Mutating a helical minibinder against nucleoside 2-deoxyribosyltransferase

The target, a nucleoside 2-deoxyribosyltransferase, had this sequence: MSETTSGGAPGTSLVDLSGLRVFVGGPIQYALGHDSFHPPLRDTIQAIVTAVTEAGATVFSAHVVERFGRDTPHFSPEDVSARDLDWMRRCDVFVPVLPADDGGGVMRTDGTHIEMGWASALGRPIVMVTPLPVPAGASHLLRGLPSVADVGGVDLAELRRDGPGELLLRLGKVGRDAVVTP

The starting binder, of 73 residues, had this sequence: SNETPEQRDSNSDFAIRLQNFFFVFGLRFSAAGGDPDRLAYLEKEVDQIIADFKKSKDQAKAQTKHDALLAAN

This is the structural model for those sequences.
Amino acid sequence: MSETTSGGAPGTSLVDLSGLRVFVGGPIQYALGHDSFHPPLRDTIQAIVTAVTEAGATVFSAHVVERFGRDTPHFSPEDVSARDLDWMRRCDVFVPVLPADDGGGVMRTDGTHIEMGWASALGRPIVMVTPLPVPAGASHLLRGLPSVADVGGVDLAELRRDGPGELLLRLGKVGRDAVVTP
Amino acid sequence: SNETPEQRDSNSDFAIRLQNFFFVFGLRFSAAGGDPDRLAYLEKEVDQIIADFKKSKDQAKAQTKHDALLAAN
Repeated sequence: MSETTSGGAPGTSLVDLSGLRVFVGGPIQYALGHDSFHPPLRDTIQAIVTAVTEAGATVFSAHVVERFGRDTPHFSPEDVSARDLDWMRRCDVFVPVLPADDGGGVMRTDGTHIEMGWASALGRPIVMVTPLPVPAGASHLLRGLPSVADVGGVDLAELRRDGPGELLLRLGKVGRDAVVTP
Repeated sequence: SNETPEQRDSNSDFAIRLQNFFFVFGLRFSAAGGDPDRLAYLEKEVDQIIADFKKSKDQAKAQTKHDALLAAN
């Protein structure tokens, strides 16, 4: 009788996120190099989207829709803005992925910061995937966001080393609160 | 659109979940490396996704045709 436990079906998840709508954000334009999208960020977003999808959630992702920037020229700024605001209104939680930059802050992403402003104003929980503590060179409004909004964090280096398990656990807590009714 | 708000929201979520599944499928297919068991599993998942999509699409078409016929009279 075989006791092989790790050879099961691909995509089996230990956390159930069924019914949850997760908006995963992060840089696109400033993550593009000459030949391709920035590989460490691509790998991180692929891992997050895969894990969250396999846990049963619906994932809103510009990286998926725009194929990490390859299709971005096919979308007008007006279309992207309308799409992302619609996603923000429909989501249960926003997950911005913000890698460090070379100057002690975070990689530039004008759109993700606009989306964080929408999320905080609409009362959507935010789970940042970023270096923790948030880099000292980052904007006061980013560093101070937890004082005025529902903001949690997952350390980006830890997620890259250990996978998105901590993120899934945090999303599970949001899902229990969002789905459970009296 | 002639769909109810609930039908429109359900169809929108399905399309996004379909896109999520094919994104994950692409990554898993590339990682399978020709393993017949993994490929067979992925083939079954694709068949189910296609069946679900066809079902949703047929429902939307039937509603649109019905509403267009009523408006023409």

The site on the target combined a helical face (Q46, V49, T50, T53, E54), strand residues (R21, T58, V59, F60) and a stretch running from V64 to R70, with D86, W87 and R90 on a further helix. The binder met it mainly through its first helix. All structures and outcomes here were computed, and none was measured in an experiment. Each round mutated the best binder so far, called the reference, and was judged against it.

Round 1 tested D13Y/R28L/Y41W. Binder D13 formed salt bridges with target R21 and R90, binder R28 formed one with target E54, and both R28 and Y41 lay against target P10. With these mutations, the binder was predicted to bind much less avidly. No reliable pose emerged. Removing charge pairs while adding bulk may have been too disruptive, but the three effects could not be separated.

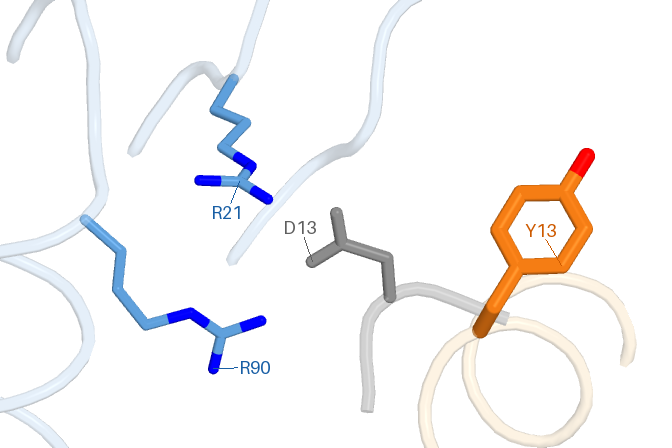
D13Y, laid onto the earlier pose, is shown near target R21 and R90, with the old side chain gray, the new one orange and target residues blue. Dashes in these pictures mark polar contacts in a single prediction; the text goes by what most predictions agree on, which may be fewer bonds.

Round 2 tested L27A, shortening a leucine that rested against target Q46. Introduced into the reference, it produced a large loss in predicted binding. The complex could not be modelled with confidence. Alanine has only a methyl group, so it probably failed to cover the target helix as leucine had.

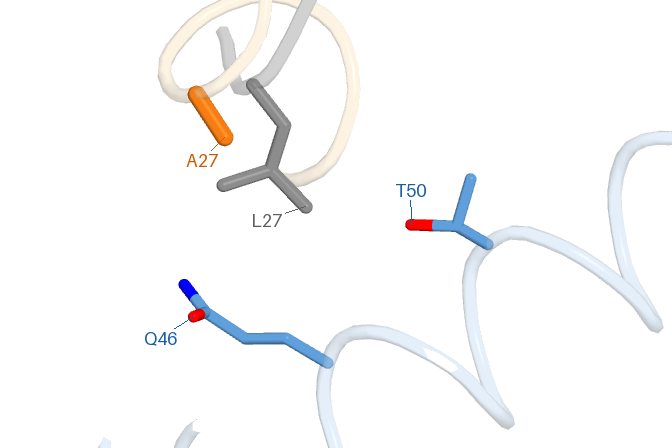
L27A is shown with target Q46 and T50.

Round 3 tested F23L. The binder's phenylalanine sat among target Q46, V49, V64 and F68. In the prediction, this mutation seemed to hurt binding badly, and it left no dependable pose. Leucine is hydrophobic but smaller than the aromatic ring, and in this binder the remaining contacts may not have made up the difference.

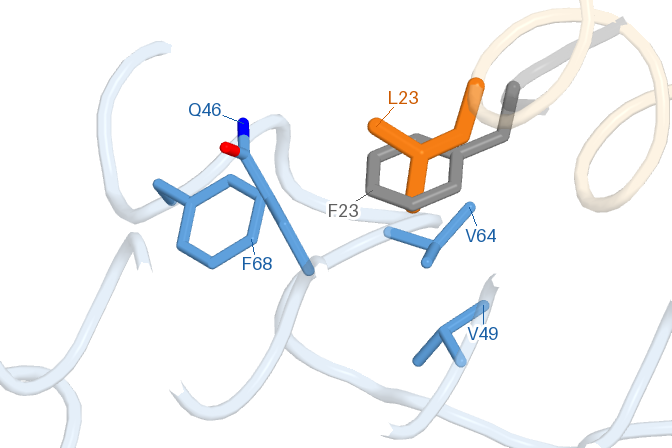
F23L is shown with target Q46, V49, V64 and F68.

Round 4 tested E6A, at a position with no persistent target contact. The resulting binder was expected to bind about as before. Alanine made no steady contact either, consistent with a position outside the interface. The starting design remained the reference.

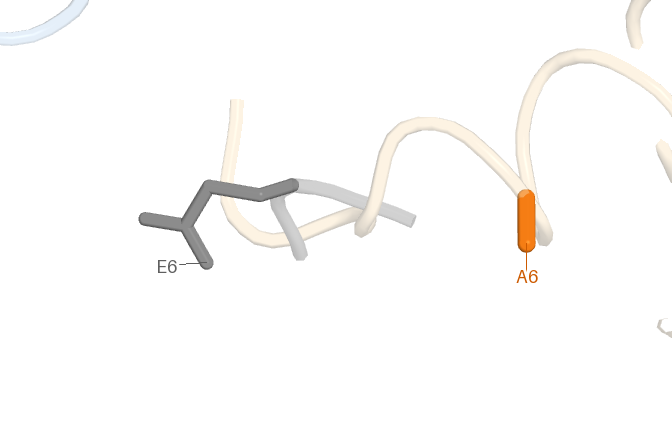
E6A is shown with the old binder laid onto the new pose and no target residue near enough to draw.

Round 5 tested S12D/F23L/L39A. Binder S12 hydrogen-bonded to target R90, F23 occupied the patch just described, and L39, in the second helix, had no regular target contact. Together the mutations produced a gain in predicted binding, and all three entered the reference.

D12 only grazed target R90, L23 touched target V49 and V64, and A39 stayed clear of the target. Elsewhere, binder E43 gained salt bridges to target R67 and R70, which may have compensated for the smaller residue at 23. Since F23L alone had fared badly, its effect evidently depended on its companions, though neither could be credited individually.

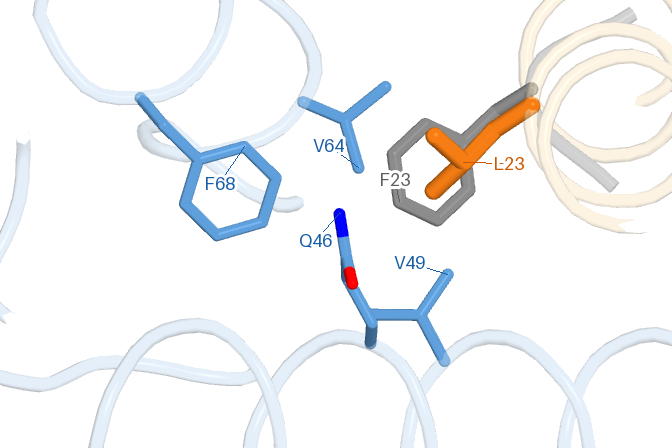
F23L is shown with target Q46, V49, V64 and F68.

Round 6 tested D9L/V24H/E43N. Binder D9 brushed target R21, V24 nestled against target T50, T53 and E54, and E43 paired with target R67 and R70. The combination seemed very harmful to modelled binding and gave no trustworthy pose. Asparagine lacks the charge for those salt bridges, and histidine might crowd the valine's space, but no single cause was isolated.

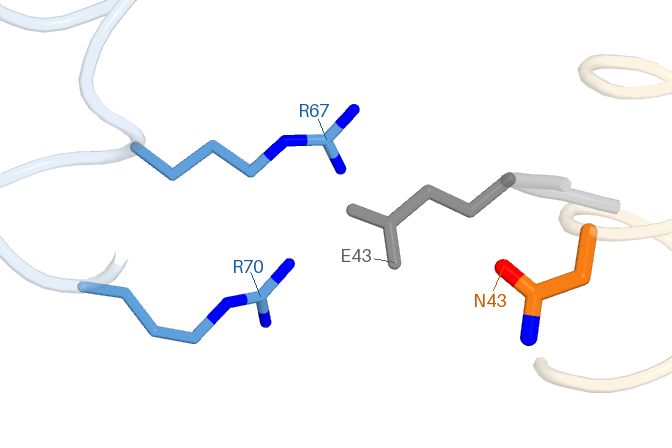
E43N, laid onto the earlier pose, is shown with target R67 and R70.

Round 7 tested Q19N, where the binder's glutamine leaned on target V64. With it, the binder was predicted to bind far less avidly. No pose was secure enough to inspect. Asparagine keeps the amide but is one methylene shorter, so reach may have mattered, although one modest contact hardly explained so large an effect.

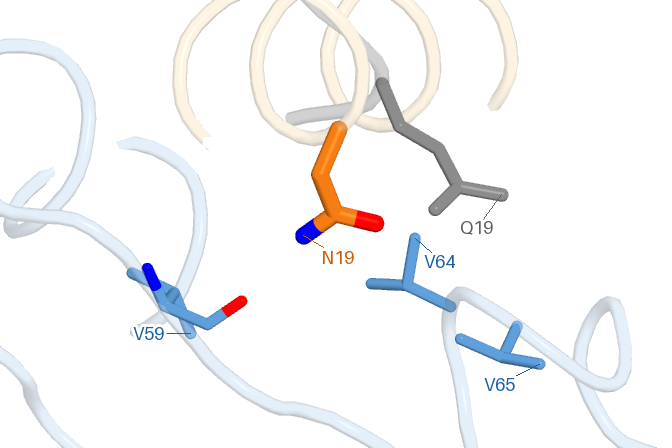
Q19N, laid onto the earlier pose, is shown with target V59, V64 and V65.

Round 8 tested V24N, replacing the valine that lay against target T50, T53 and E54. Placed in the reference, it caused a large computed loss in binding, with no convincing pose. Threonine methyl groups and the stem of a glutamate offer a small nonpolar surface, where an amide would probably shed water without finding good partners. The polar histidine in round 6 fitted this reading.

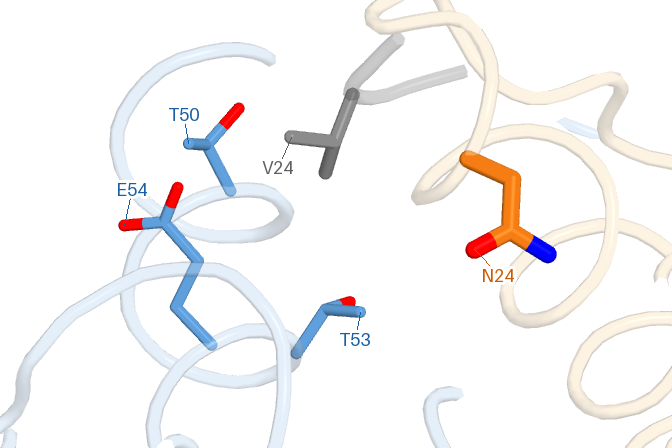
V24N, laid onto the earlier pose, is shown with target T50, T53 and E54.

Round 9 tested R28K. The binder's arginine formed a salt bridge with target E54. The mutation seemed to help predicted binding greatly and was carried forward. Lysine kept the same salt bridge, so the contacts did not explain the gain. Its slimmer, more compact charged end may have fitted this edge of the site better.

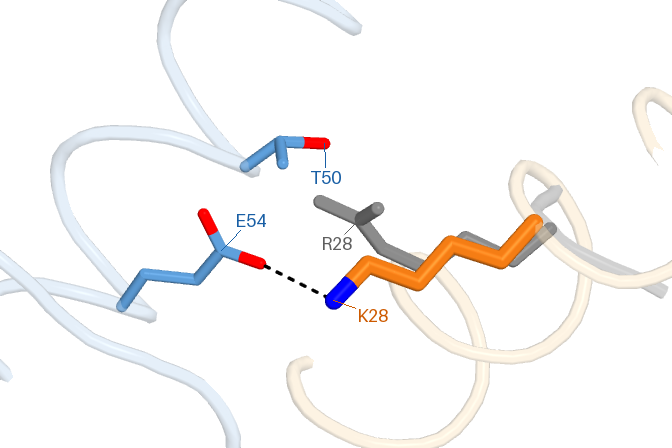
R28K is shown with target T50 and E54.

Round 10 tested I16L. The binder's isoleucine touched target T58, F60 and W87. With leucine, the binder was expected to bind much as before, and the reference stood. L16 kept the two aromatic neighbours but lost target T58, while binder D13 lost its salt bridge to target R21. The patch apparently accepted either branching pattern.

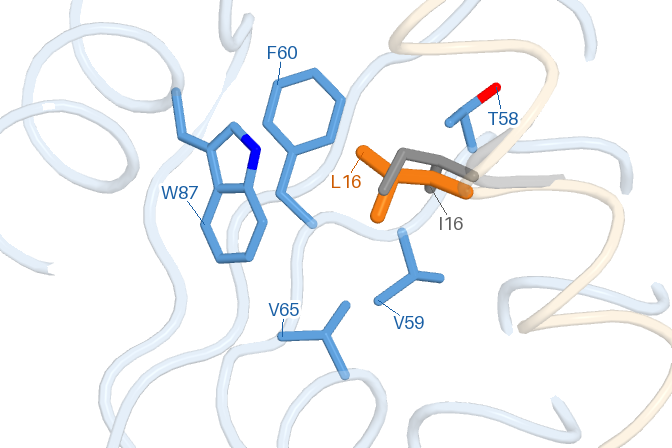
I16L is shown with target T58, V59, F60, V65 and W87.

Round 11 tested F21H, at a phenylalanine that contacted target T53. Introduced into the reference, it produced a gain in modelled binding and was retained. Histidine touched the same threonine, leaving no new contact to account for the result. A smaller, more polar ring may have suited a position at the rim of the interface.

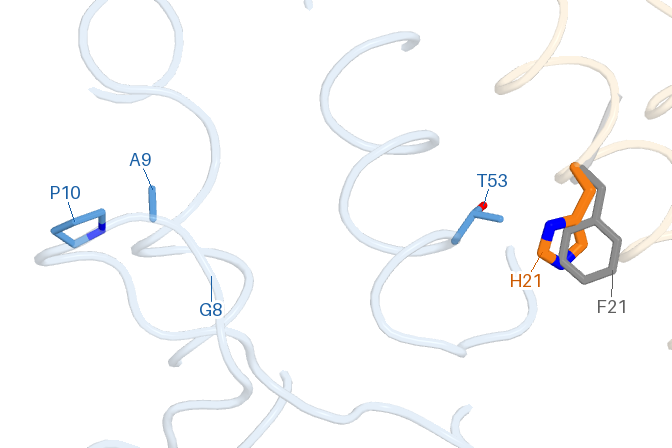
F21H is shown with target G8, A9, P10 and T53.

Round 12 tested D9P. Binder D9 now lay against target R90 and formed a salt bridge with it, while also sitting near the like-charged target D86. The mutation seemed to hurt predicted binding. Proline made no lasting target contact, although binder R17 gained hydrogen bonds to the backbone of target G56 and A57. Lacking a backbone NH, proline may have disturbed the first helix.

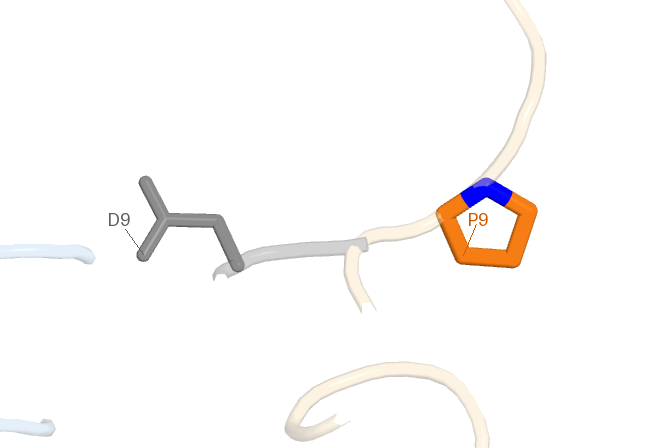
D9P is shown with the old binder laid onto the new pose and no target residue near enough to draw.

Round 13 tested D9E, lengthening the same partner of target R90. With it, the binder was predicted to bind less avidly. E9 no longer paired with R90 and only skimmed target T58, whose hydrogen bond to binder R17 disappeared. The longer side chain may have shifted the local fit, and keeping the charge was not enough.

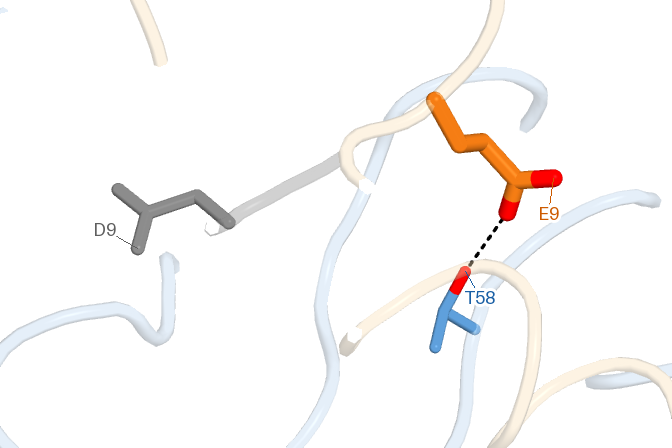
D9E is shown near target T58, with the old binder laid onto the new pose.

Round 14 tested D9S, removing the charge that lay between target R90 and D86. It produced essentially no net change in computed binding and was not kept. Serine made only glancing contact with R90. Lost attraction may have been offset by relief from repulsion, which suggested that proline and glutamate had suffered from more than a missing salt bridge.

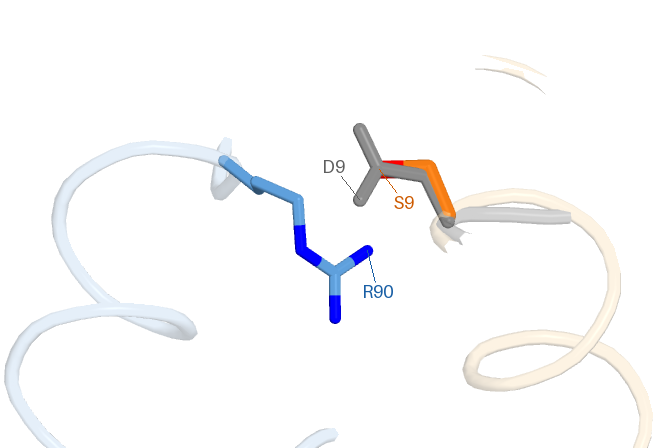
D9S is shown with target R90.

Round 15 tested D13A. Binder D13 rested on target F60 and paired with target R90. The mutation seemed not to matter for predicted binding, and D13 stayed. Alanine lightly touched target R21 and T58. Meanwhile binder D9 gained a salt bridge to target R21, D12 settled against target R90, and binder R8 came near that same positive charge. The neighbouring aspartates apparently covered for the loss.

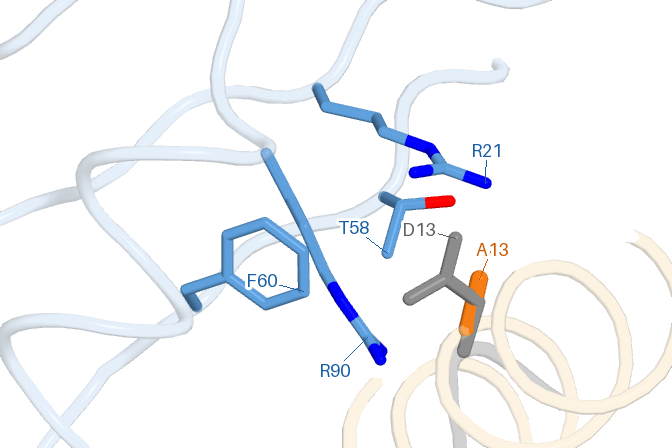
D13A is shown with target R21, T58, F60 and R90.

Round 16 tested I16V, trimming the isoleucine that met target T58, F60 and W87. The resulting binder was expected to bind about as well, so the reference was unchanged. Valine kept T58 and F60 but no longer reached W87, implying that the tryptophan contact contributed little.

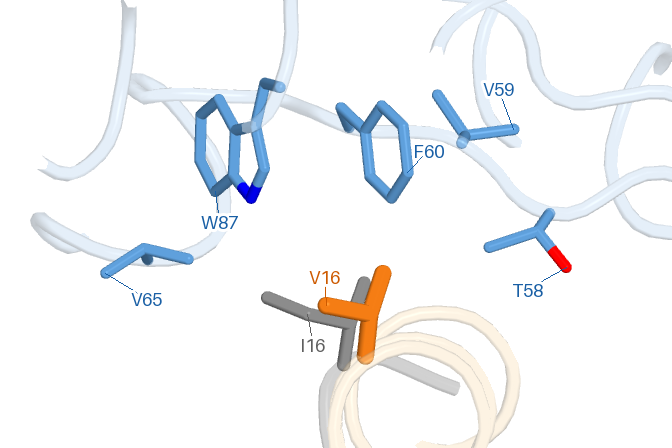
I16V is shown with target T58, V59, F60, V65 and W87.

Round 17 tested I16T, placing a hydroxyl group at the same patch of target T58, F60 and W87. It produced no appreciable change in modelled binding and was not adopted. Threonine touched T58 and F60, binder Q19 gained contact with target V64, and binder D13 left F60. A branched side chain with some nonpolar surface appeared sufficient here.

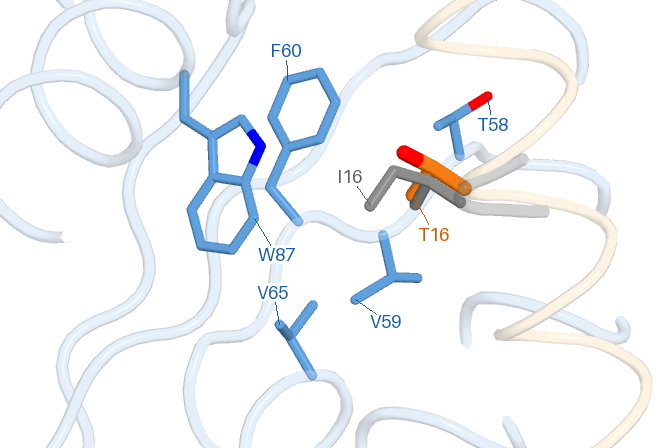
I16T is shown with target T58, V59, F60, V65 and W87.

Round 18 tested R17L/N20G/E43W. Binder R17 lay along target T58 and hydrogen-bonded to it. N20 touched target T53 and V59 and hydrogen-bonded to the V59 backbone, while E43 paired with target R67 and R70. The set seemed to damage predicted binding severely, leaving no credible pose. None of the replacements could reproduce those polar interactions, and glycine also tends to weaken helices, but each mutation's share remained unknown.

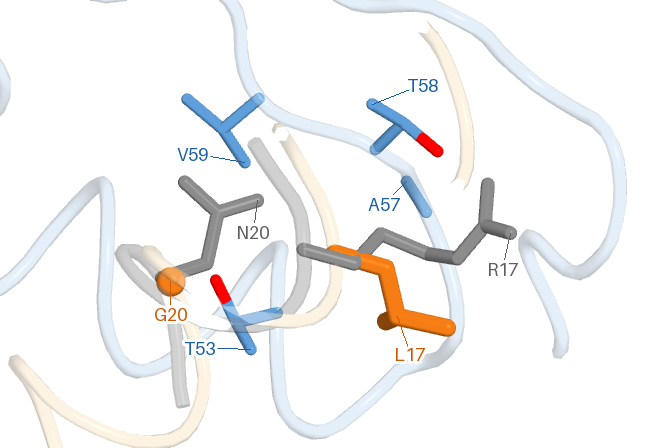
N20G and R17L, laid onto the earlier pose, are shown with target T53, A57, T58 and V59.

The best design was therefore the reference established in round 11, carrying S12D/F21H/F23L/R28K/L39A. Its modelled interface was confident, and it was predicted to bind far better than the starting design.

Its sequence was: SNETPEQRDSNDDFAIRLQNHFLVFGLKFSAAGGDPDRAAYLEKEVDQIIADFKKSKDQAKAQTKHDALLAAN

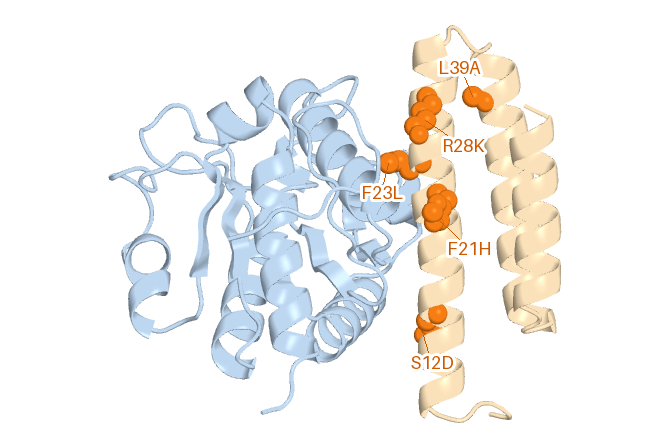
The whole final complex is shown with the target pale blue, the binder pale orange and the side chains that differ from the start as orange spheres.

The predictions favored a binder that covered the target's Q46 to E54 helix with nonpolar side chains: valine at 24, leucine at 27 and, alongside the other round 5 mutations, leucine at 23. At the edges they favored lysine at 28, opposite target E54, histidine at 21, against target T53, and glutamine over asparagine at 19. The best model also used binder R17 and N20 to hydrogen-bond to the target strand, and acidic E43 and D47 to meet target R67, with E43 also reaching target R70. These contacts looked worth preserving, although none was tested alone.

Binder position 16 accepted several branched side chains, and either D9 or D13 could give up its charge near target R90 without a predicted cost. The changes to avoid, by the same predictions, were a polar residue at 24, shortening at 19 or 27, proline or glutamate at 9, F23L alone in the starting sequence, and stripping several polar contacts at once.